# An antibody against PTS sugar transporter subunit IIA, swap by swap

The starting design is an antibody Fv that sits across strands, a loop and a short helical stretch of PTS sugar transporter subunit IIA from Vibrionaceae. All structures and changes in binding described here are computed predictions, with no measurement to confirm them.

Target sequence: MVIQISGGRVIATMHEVMVKLQENRATLQAQVDDISILAAAKMLVVSGGSINWSISLETDENVQALSDATGIAAKE

Starting design: VH: EVQLVQSGAEVKKPGASVKVSCKASGYTFTSSTIHWVRQAPGQGLEWIGGIRSKSGNAIYRRKFQGRVTMTADTSTSTVYMELSSLRSEDTAVYYCARSQYLRLAYWGQGTLVTVSS VL: DVQVTQSPSSLSASVGDRVTITCRSSQSIDIDDLDDLLSWYLHKPGKAPQLLIYEASNRASGVPDRFSGSGSGTDFTLTISSLQPEDFATYYCMQLYDNPYTFGQGTKVEIK

Numbering runs sequentially along each chain. Heavy-chain Thr33, His35, Arg52 and Ile59, with light-chain Tyr101, surround His15 in the target's loop. The heavy chain's second binding loop, CDR-H2, pairs Arg52 and Lys54 with the target's acidic Asp33 and Asp34, while CDR-H3 hydrogen-bonds to target Glu16 and covers neighbouring strands. The light chain also reaches target Ile11 and Lys20. This design is the first baseline, and any variant that scores above the baseline replaces it.

## Light-chain Asp36 to Thr and Tyr97 to Leu

Asp36 in CDR-L1 forms a salt bridge with target Lys20, and Tyr97 in CDR-L3 grazes target Met1. The variant scores about level with the baseline, so neither swap is kept. Thr36 has no lasting contact, and Leu97 only brushes target Met1 and Thr13. The bridge may be dispensable because light-chain Glu55 also pairs with that lysine.

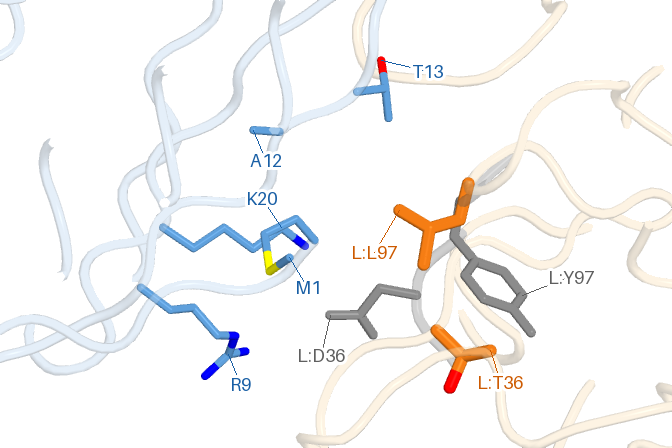
Light-chain Asp36 to Thr and Tyr97 to Leu, with old side chains gray, new ones orange, and target Met1, Arg9, Thr13 and Lys20 blue. Only one of the repeated predictions is pictured each time, with dashes for its possible hydrogen bonds; only those that persist from model to model count as bonds in the text.

## Light-chain Leu96 to Glu

Leu96 in CDR-L3 lies just within reach of target Thr13. Glutamate makes little difference and is not kept. Light-chain Leu34 gains contact with target Gln22, but Glu96 remains marginal, apparently finding no partner for its charge.

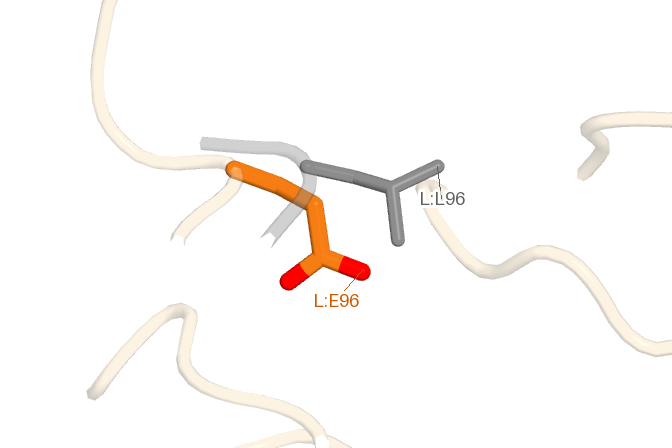
Light-chain Leu96 to Glu, with no target residue near enough to draw.

## Heavy-chain Gln100 to Glu

Gln100 in CDR-H3 skims target Glu16 and Gln29. This variant roughly ties, leaving the baseline in place. Glu100 meets target Glu16 only lightly, perhaps too lightly for the like charges to matter.

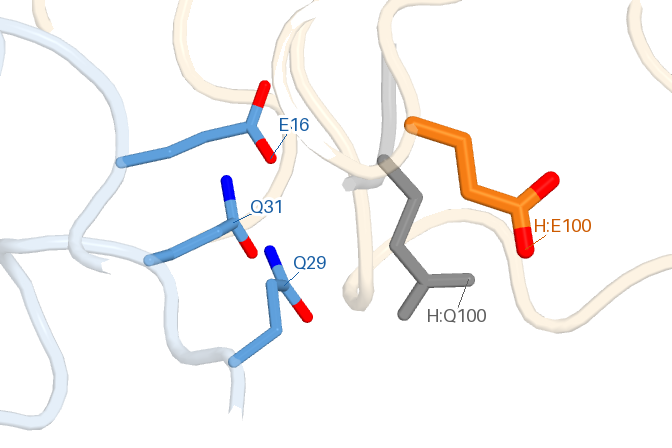
Heavy-chain Gln100 to Glu beside target Glu16, Gln29 and Gln31.

## Light-chain Asp33 to Tyr

Light-chain Asp33, in CDR-L1, makes faint contact with target Val2 and Arg9. With tyrosine, the design scores above the baseline and replaces it. Tyr33 rests against target Val2 and Gln4, and heavy-chain Leu102 gains contact with target Ile11. The broad ring probably covers strand surface that a short, charged side chain leaves exposed.

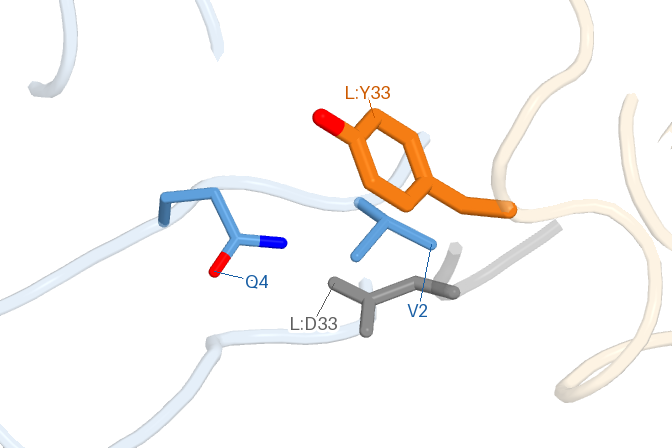
Light-chain Asp33 to Tyr near target Val2 and Gln4, with the old binder laid onto the new pose.

## Heavy-chain Ser55 to Thr

Ser55 in CDR-H2 hydrogen-bonds to target Asp33 through both backbone and side chain. Threonine scores about the same and is left behind. Its hydroxyl preserves the side-chain bond, which may be enough, although its backbone bond and the bond from heavy-chain Arg52 to target Met14 disappear.

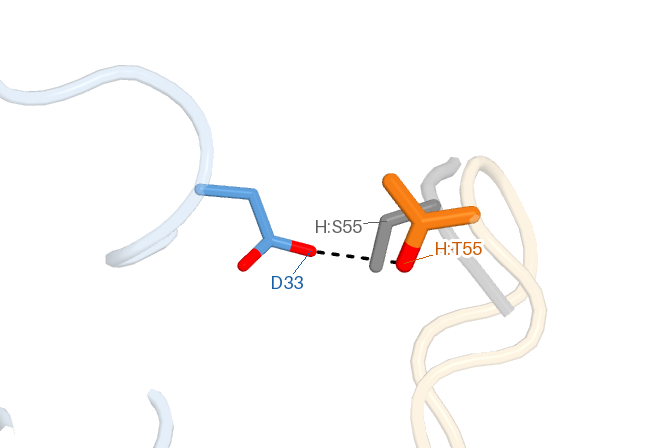
Heavy-chain Ser55 to Thr beside target Asp33.

## Heavy-chain Ser55 to Thr and light-chain Leu37 to Arg

The same swap beside target Asp33 now accompanies one at Leu37 in CDR-L1, which lies against target Ile11. The pair scores far below the baseline and is dropped. No reliable bound arrangement emerges, so the new contacts are unknown. Since Thr55 alone is tolerated, arginine is the likely cause, perhaps by forcing a charge against a nonpolar surface.

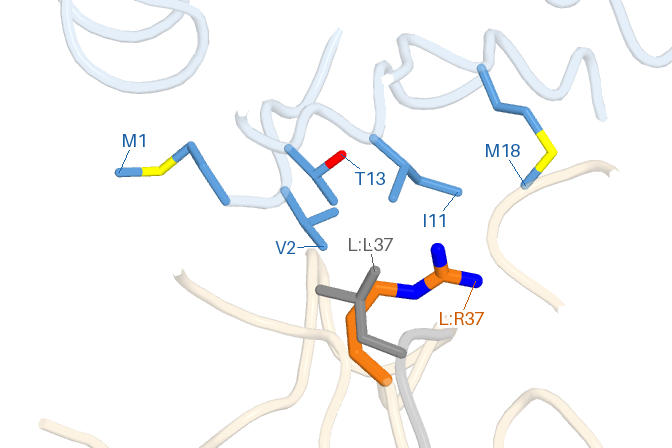
Light-chain Leu37 to Arg, with the variant laid onto the earlier pose, near target Val2, Ile11, Thr13 and Met18.

## Light-chain Leu37 to Met

Here the leucine against target Ile11 becomes methionine. The result is essentially even, and leucine stays. Met37 keeps that contact, though light-chain Tyr33 loses its packing against target Gln4. A flexible, nonpolar side chain seems acceptable where a charged one is not.

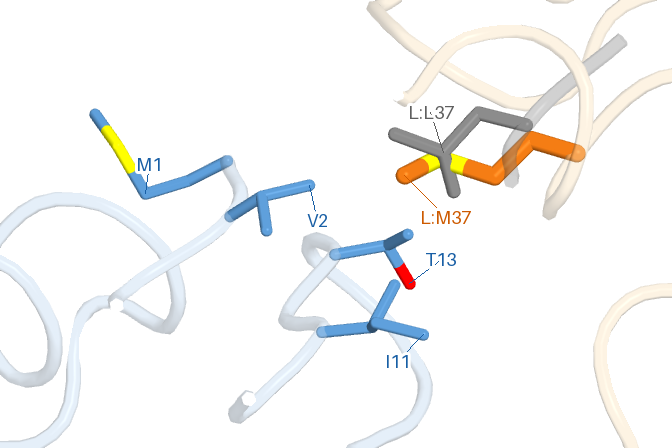
Light-chain Leu37 to Met near target Met1, Val2, Ile11 and Thr13.

## Heavy-chain Asn57 to Val and light-chain Tyr97 to Met

Asn57 in CDR-H2 grazes target Asp33, as Tyr97 in CDR-L3 does target Met1. Together the swaps score above the baseline, and both carry forward. Val57 has no stable target contact, and Met97 stays peripheral. Heavy-chain Lys54 gains packing against target Asp33, while light-chain Tyr101 loses its hydrogen bond and packing with target His15. These shifts do not clearly explain the gain, and neither swap can be credited alone.

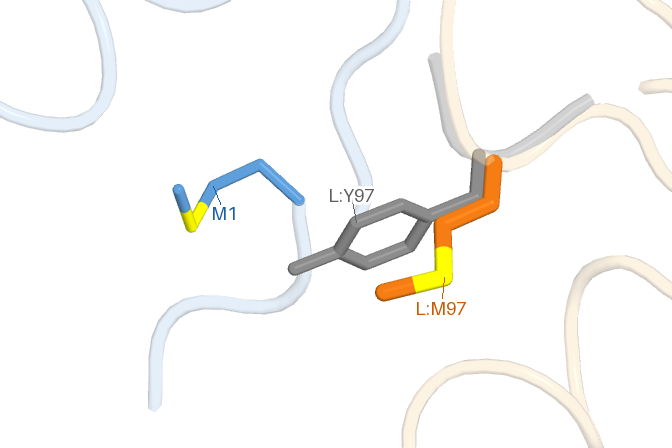
Light-chain Tyr97 to Met beside target Met1.

## Light-chain Pro100 to Val

Pro100 in CDR-L3 has no persistent contact with the target. Valine scores above the baseline and is adopted. It makes no steady contact either, but neighbouring light-chain Asn99 gains a hydrogen bond to the backbone of target Met14. Some packing against target Ile11, Thr13 and Met14 is lost elsewhere. Proline restricts backbone shape, so removing it may let the loop position Asn99 better.

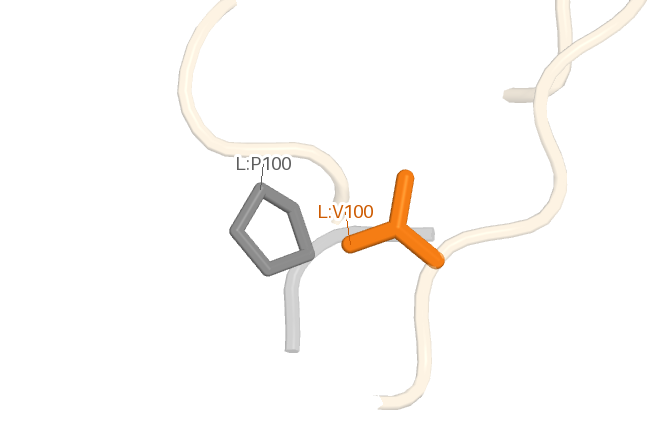
Light-chain Pro100 to Val, with no target residue close enough to show.

## Heavy-chain Tyr101 to Phe

Tyr101 in CDR-H3 covers target Met18, Thr27 and Gln29 and bonds to target Glu16 through its backbone. Phenylalanine scores on a par with the baseline and is not adopted. All those contacts survive, suggesting that the hydroxyl adds little, though heavy-chain Ser31 loses its bond to target Gln31.

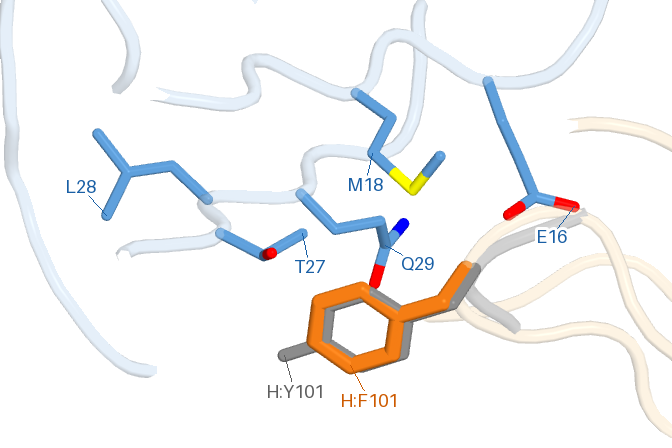
Heavy-chain Tyr101 to Phe with target Glu16, Met18, Thr27 and Gln29.

## Heavy-chain Ser32 to Thr and Arg52 to Lys

Ser32 in CDR-H1 brushes target Gln31. Arg52 in CDR-H2 bonds to the backbone of target Met14, lies against target His15, Val32 and Asp33, and forms a salt bridge with that aspartate. The variant scores far below the baseline and is discarded. Both new residues retain the old contacts, so these neither explain the fall nor show which swap causes it.

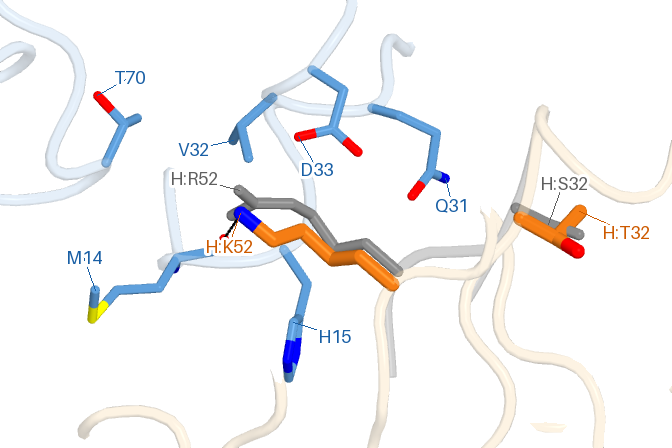
Heavy-chain Ser32 to Thr and Arg52 to Lys near target Met14, His15, Gln31, Val32 and Asp33.

## Heavy-chain Arg52 to Lys

Now only the arginine spanning target Met14 and Asp33 changes. This too scores far below the baseline, so lysine alone is enough to do the damage, and arginine stays. Lys52 keeps the hydrogen bond and salt bridge, though here it loses packing against target Asp33. Arginine's flat guanidinium group probably offers a fit and bonding geometry that lysine's single amine cannot match.

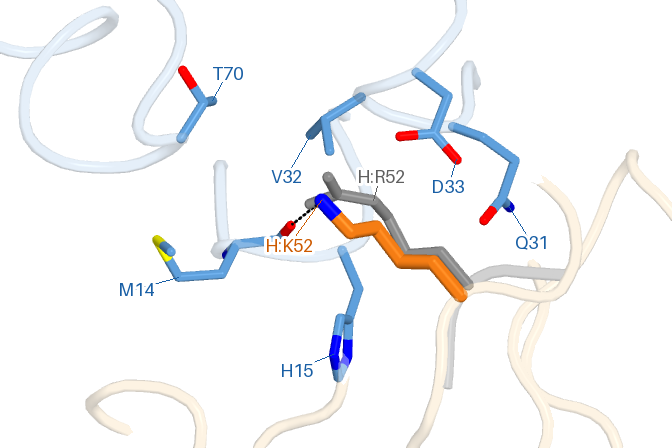
Heavy-chain Arg52 to Lys among target Met14, His15, Val32 and Asp33.

## Heavy-chain Ser31 to Asn

Ser31 in CDR-H1 makes a backbone hydrogen bond to target Gln31. The variant comes out about even, and the baseline holds. Asn31 bonds to target Ser50 instead, plausibly an exchange of similar value.

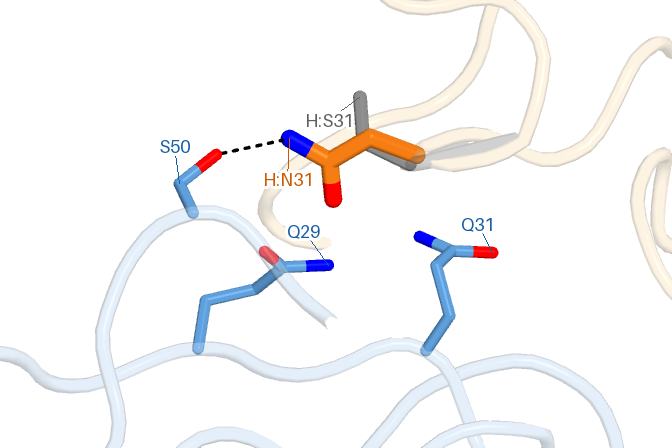
Heavy-chain Ser31 to Asn near target Gln29, Gln31 and Ser50.

## Light-chain Asn99 to Trp

Asn99 in CDR-L3 rests against target Met14 and hydrogen-bonds to its backbone. Tryptophan scores far below the baseline and is rejected. It still touches the methionine but loses the bond. The site likely needs a compact polar group, and the ring's bulk may add to the cost.

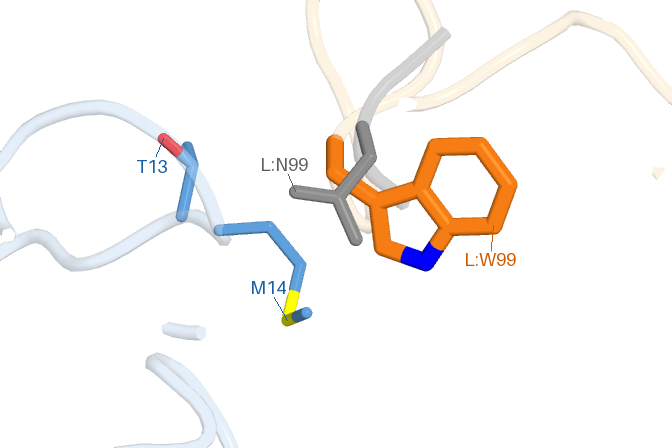
Light-chain Asn99 to Trp beside target Thr13 and Met14.

## Heavy-chain Ser99 to Thr

Ser99 in CDR-H3 hydrogen-bonds to target Glu16. Threonine leaves the score largely unchanged, so serine remains. The new hydroxyl keeps that bond. Heavy-chain Tyr101 loses its backbone bond to the same glutamate, while contacts shift around target His15 and Gln31, apparently balancing out.

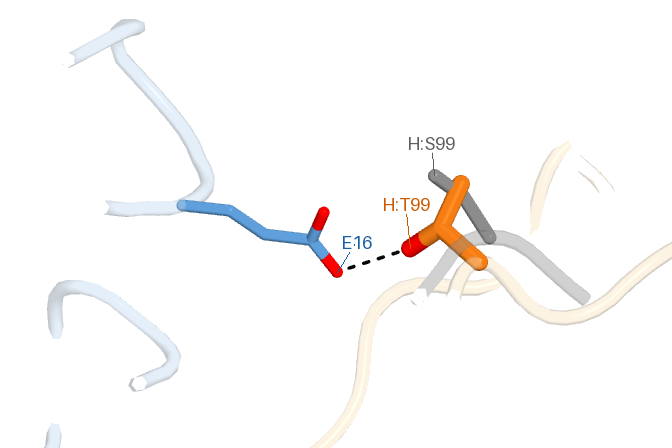
Heavy-chain Ser99 to Thr beside target Glu16.

## Heavy-chain Ile59 to Leu

Ile59 in CDR-H2 sits against target Met14 and His15. Leucine scores close to the baseline and is not retained. It meets both residues more loosely, but a new backbone bond from heavy-chain Gly50 to target His15 may compensate.

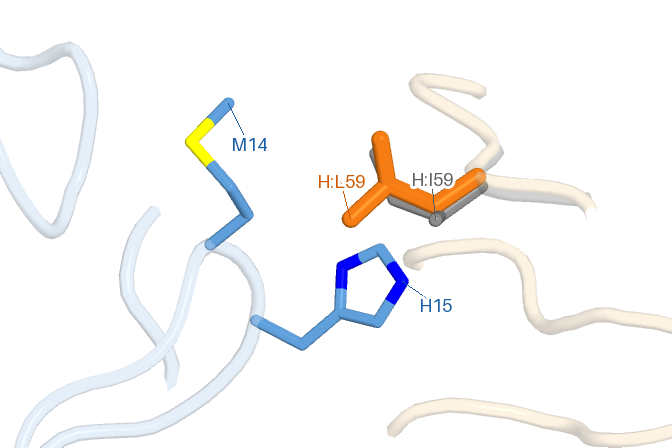
Heavy-chain Ile59 to Leu near target Met14 and His15.

## Heavy-chain Tyr101 to Ala

This swap removes the CDR-H3 ring lying across target Met18, Thr27 and Gln29. The variant scores about level with the baseline, which stands. Ala101 keeps the backbone bond to target Glu16 and contact with target Gln29. Elsewhere, target Asp34 trades its salt bridge with heavy-chain Lys54 for a hydrogen bond with heavy-chain Ser31. The ring seems to contribute less than its footprint suggests.

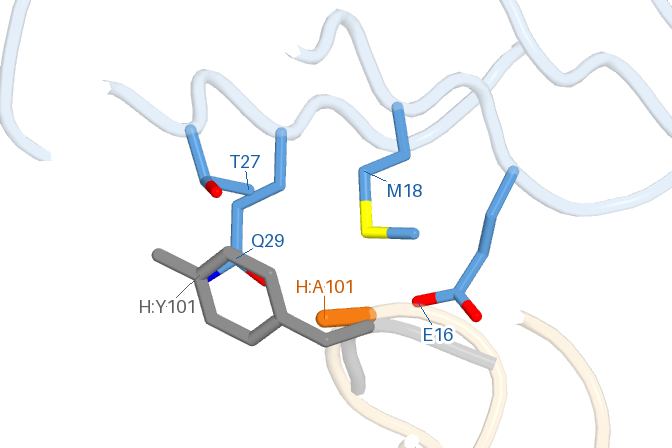
Heavy-chain Tyr101 to Ala with target Glu16, Met18, Thr27 and Gln29.

## The resulting design

The best design carries heavy-chain Asn57 to Val and light-chain Asp33 to Tyr, Tyr97 to Met and Pro100 to Val. It scores far above the start, with a confidently predicted interface in which light-chain Tyr33 lies against target Val2 and Arg9 and hydrogen-bonds to target Gln4.

Final design: VH: EVQLVQSGAEVKKPGASVKVSCKASGYTFTSSTIHWVRQAPGQGLEWIGGIRSKSGVAIYRRKFQGRVTMTADTSTSTVYMELSSLRSEDTAVYYCARSQYLRLAYWGQGTLVTVSS VL: DVQVTQSPSSLSASVGDRVTITCRSSQSIDIDYLDDLLSWYLHKPGKAPQLLIYEASNRASGVPDRFSGSGSGTDFTLTISSLQPEDFATYYCMQLMDNVYTFGQGTKVEIK

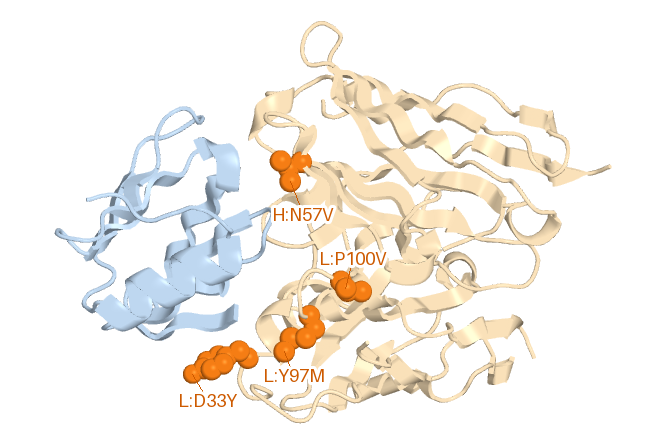
The final complex, with the target pale blue, the binder pale orange and side chains that differ from the start as orange spheres.

## What this target wants

The predictions favor a binder anchored around target Met14, His15 and Asp33. They call for arginine at heavy-chain 52 and a compact hydrogen-bonding asparagine at light-chain 99, followed by valine rather than proline. Along the target's strands, they favor tyrosine at light-chain 33 and a nonpolar leucine or methionine at light-chain 37. Heavy-chain Val57 and light-chain Met97 are supported only as a pair.

Either serine or threonine serves at heavy-chain 55 and 99, facing target Asp33 and Glu16 respectively, and heavy-chain 101 tolerates even alanine. For predicted binding, the choices to avoid are lysine at heavy-chain 52, tryptophan at light-chain 99 and, most likely, arginine at light-chain 37.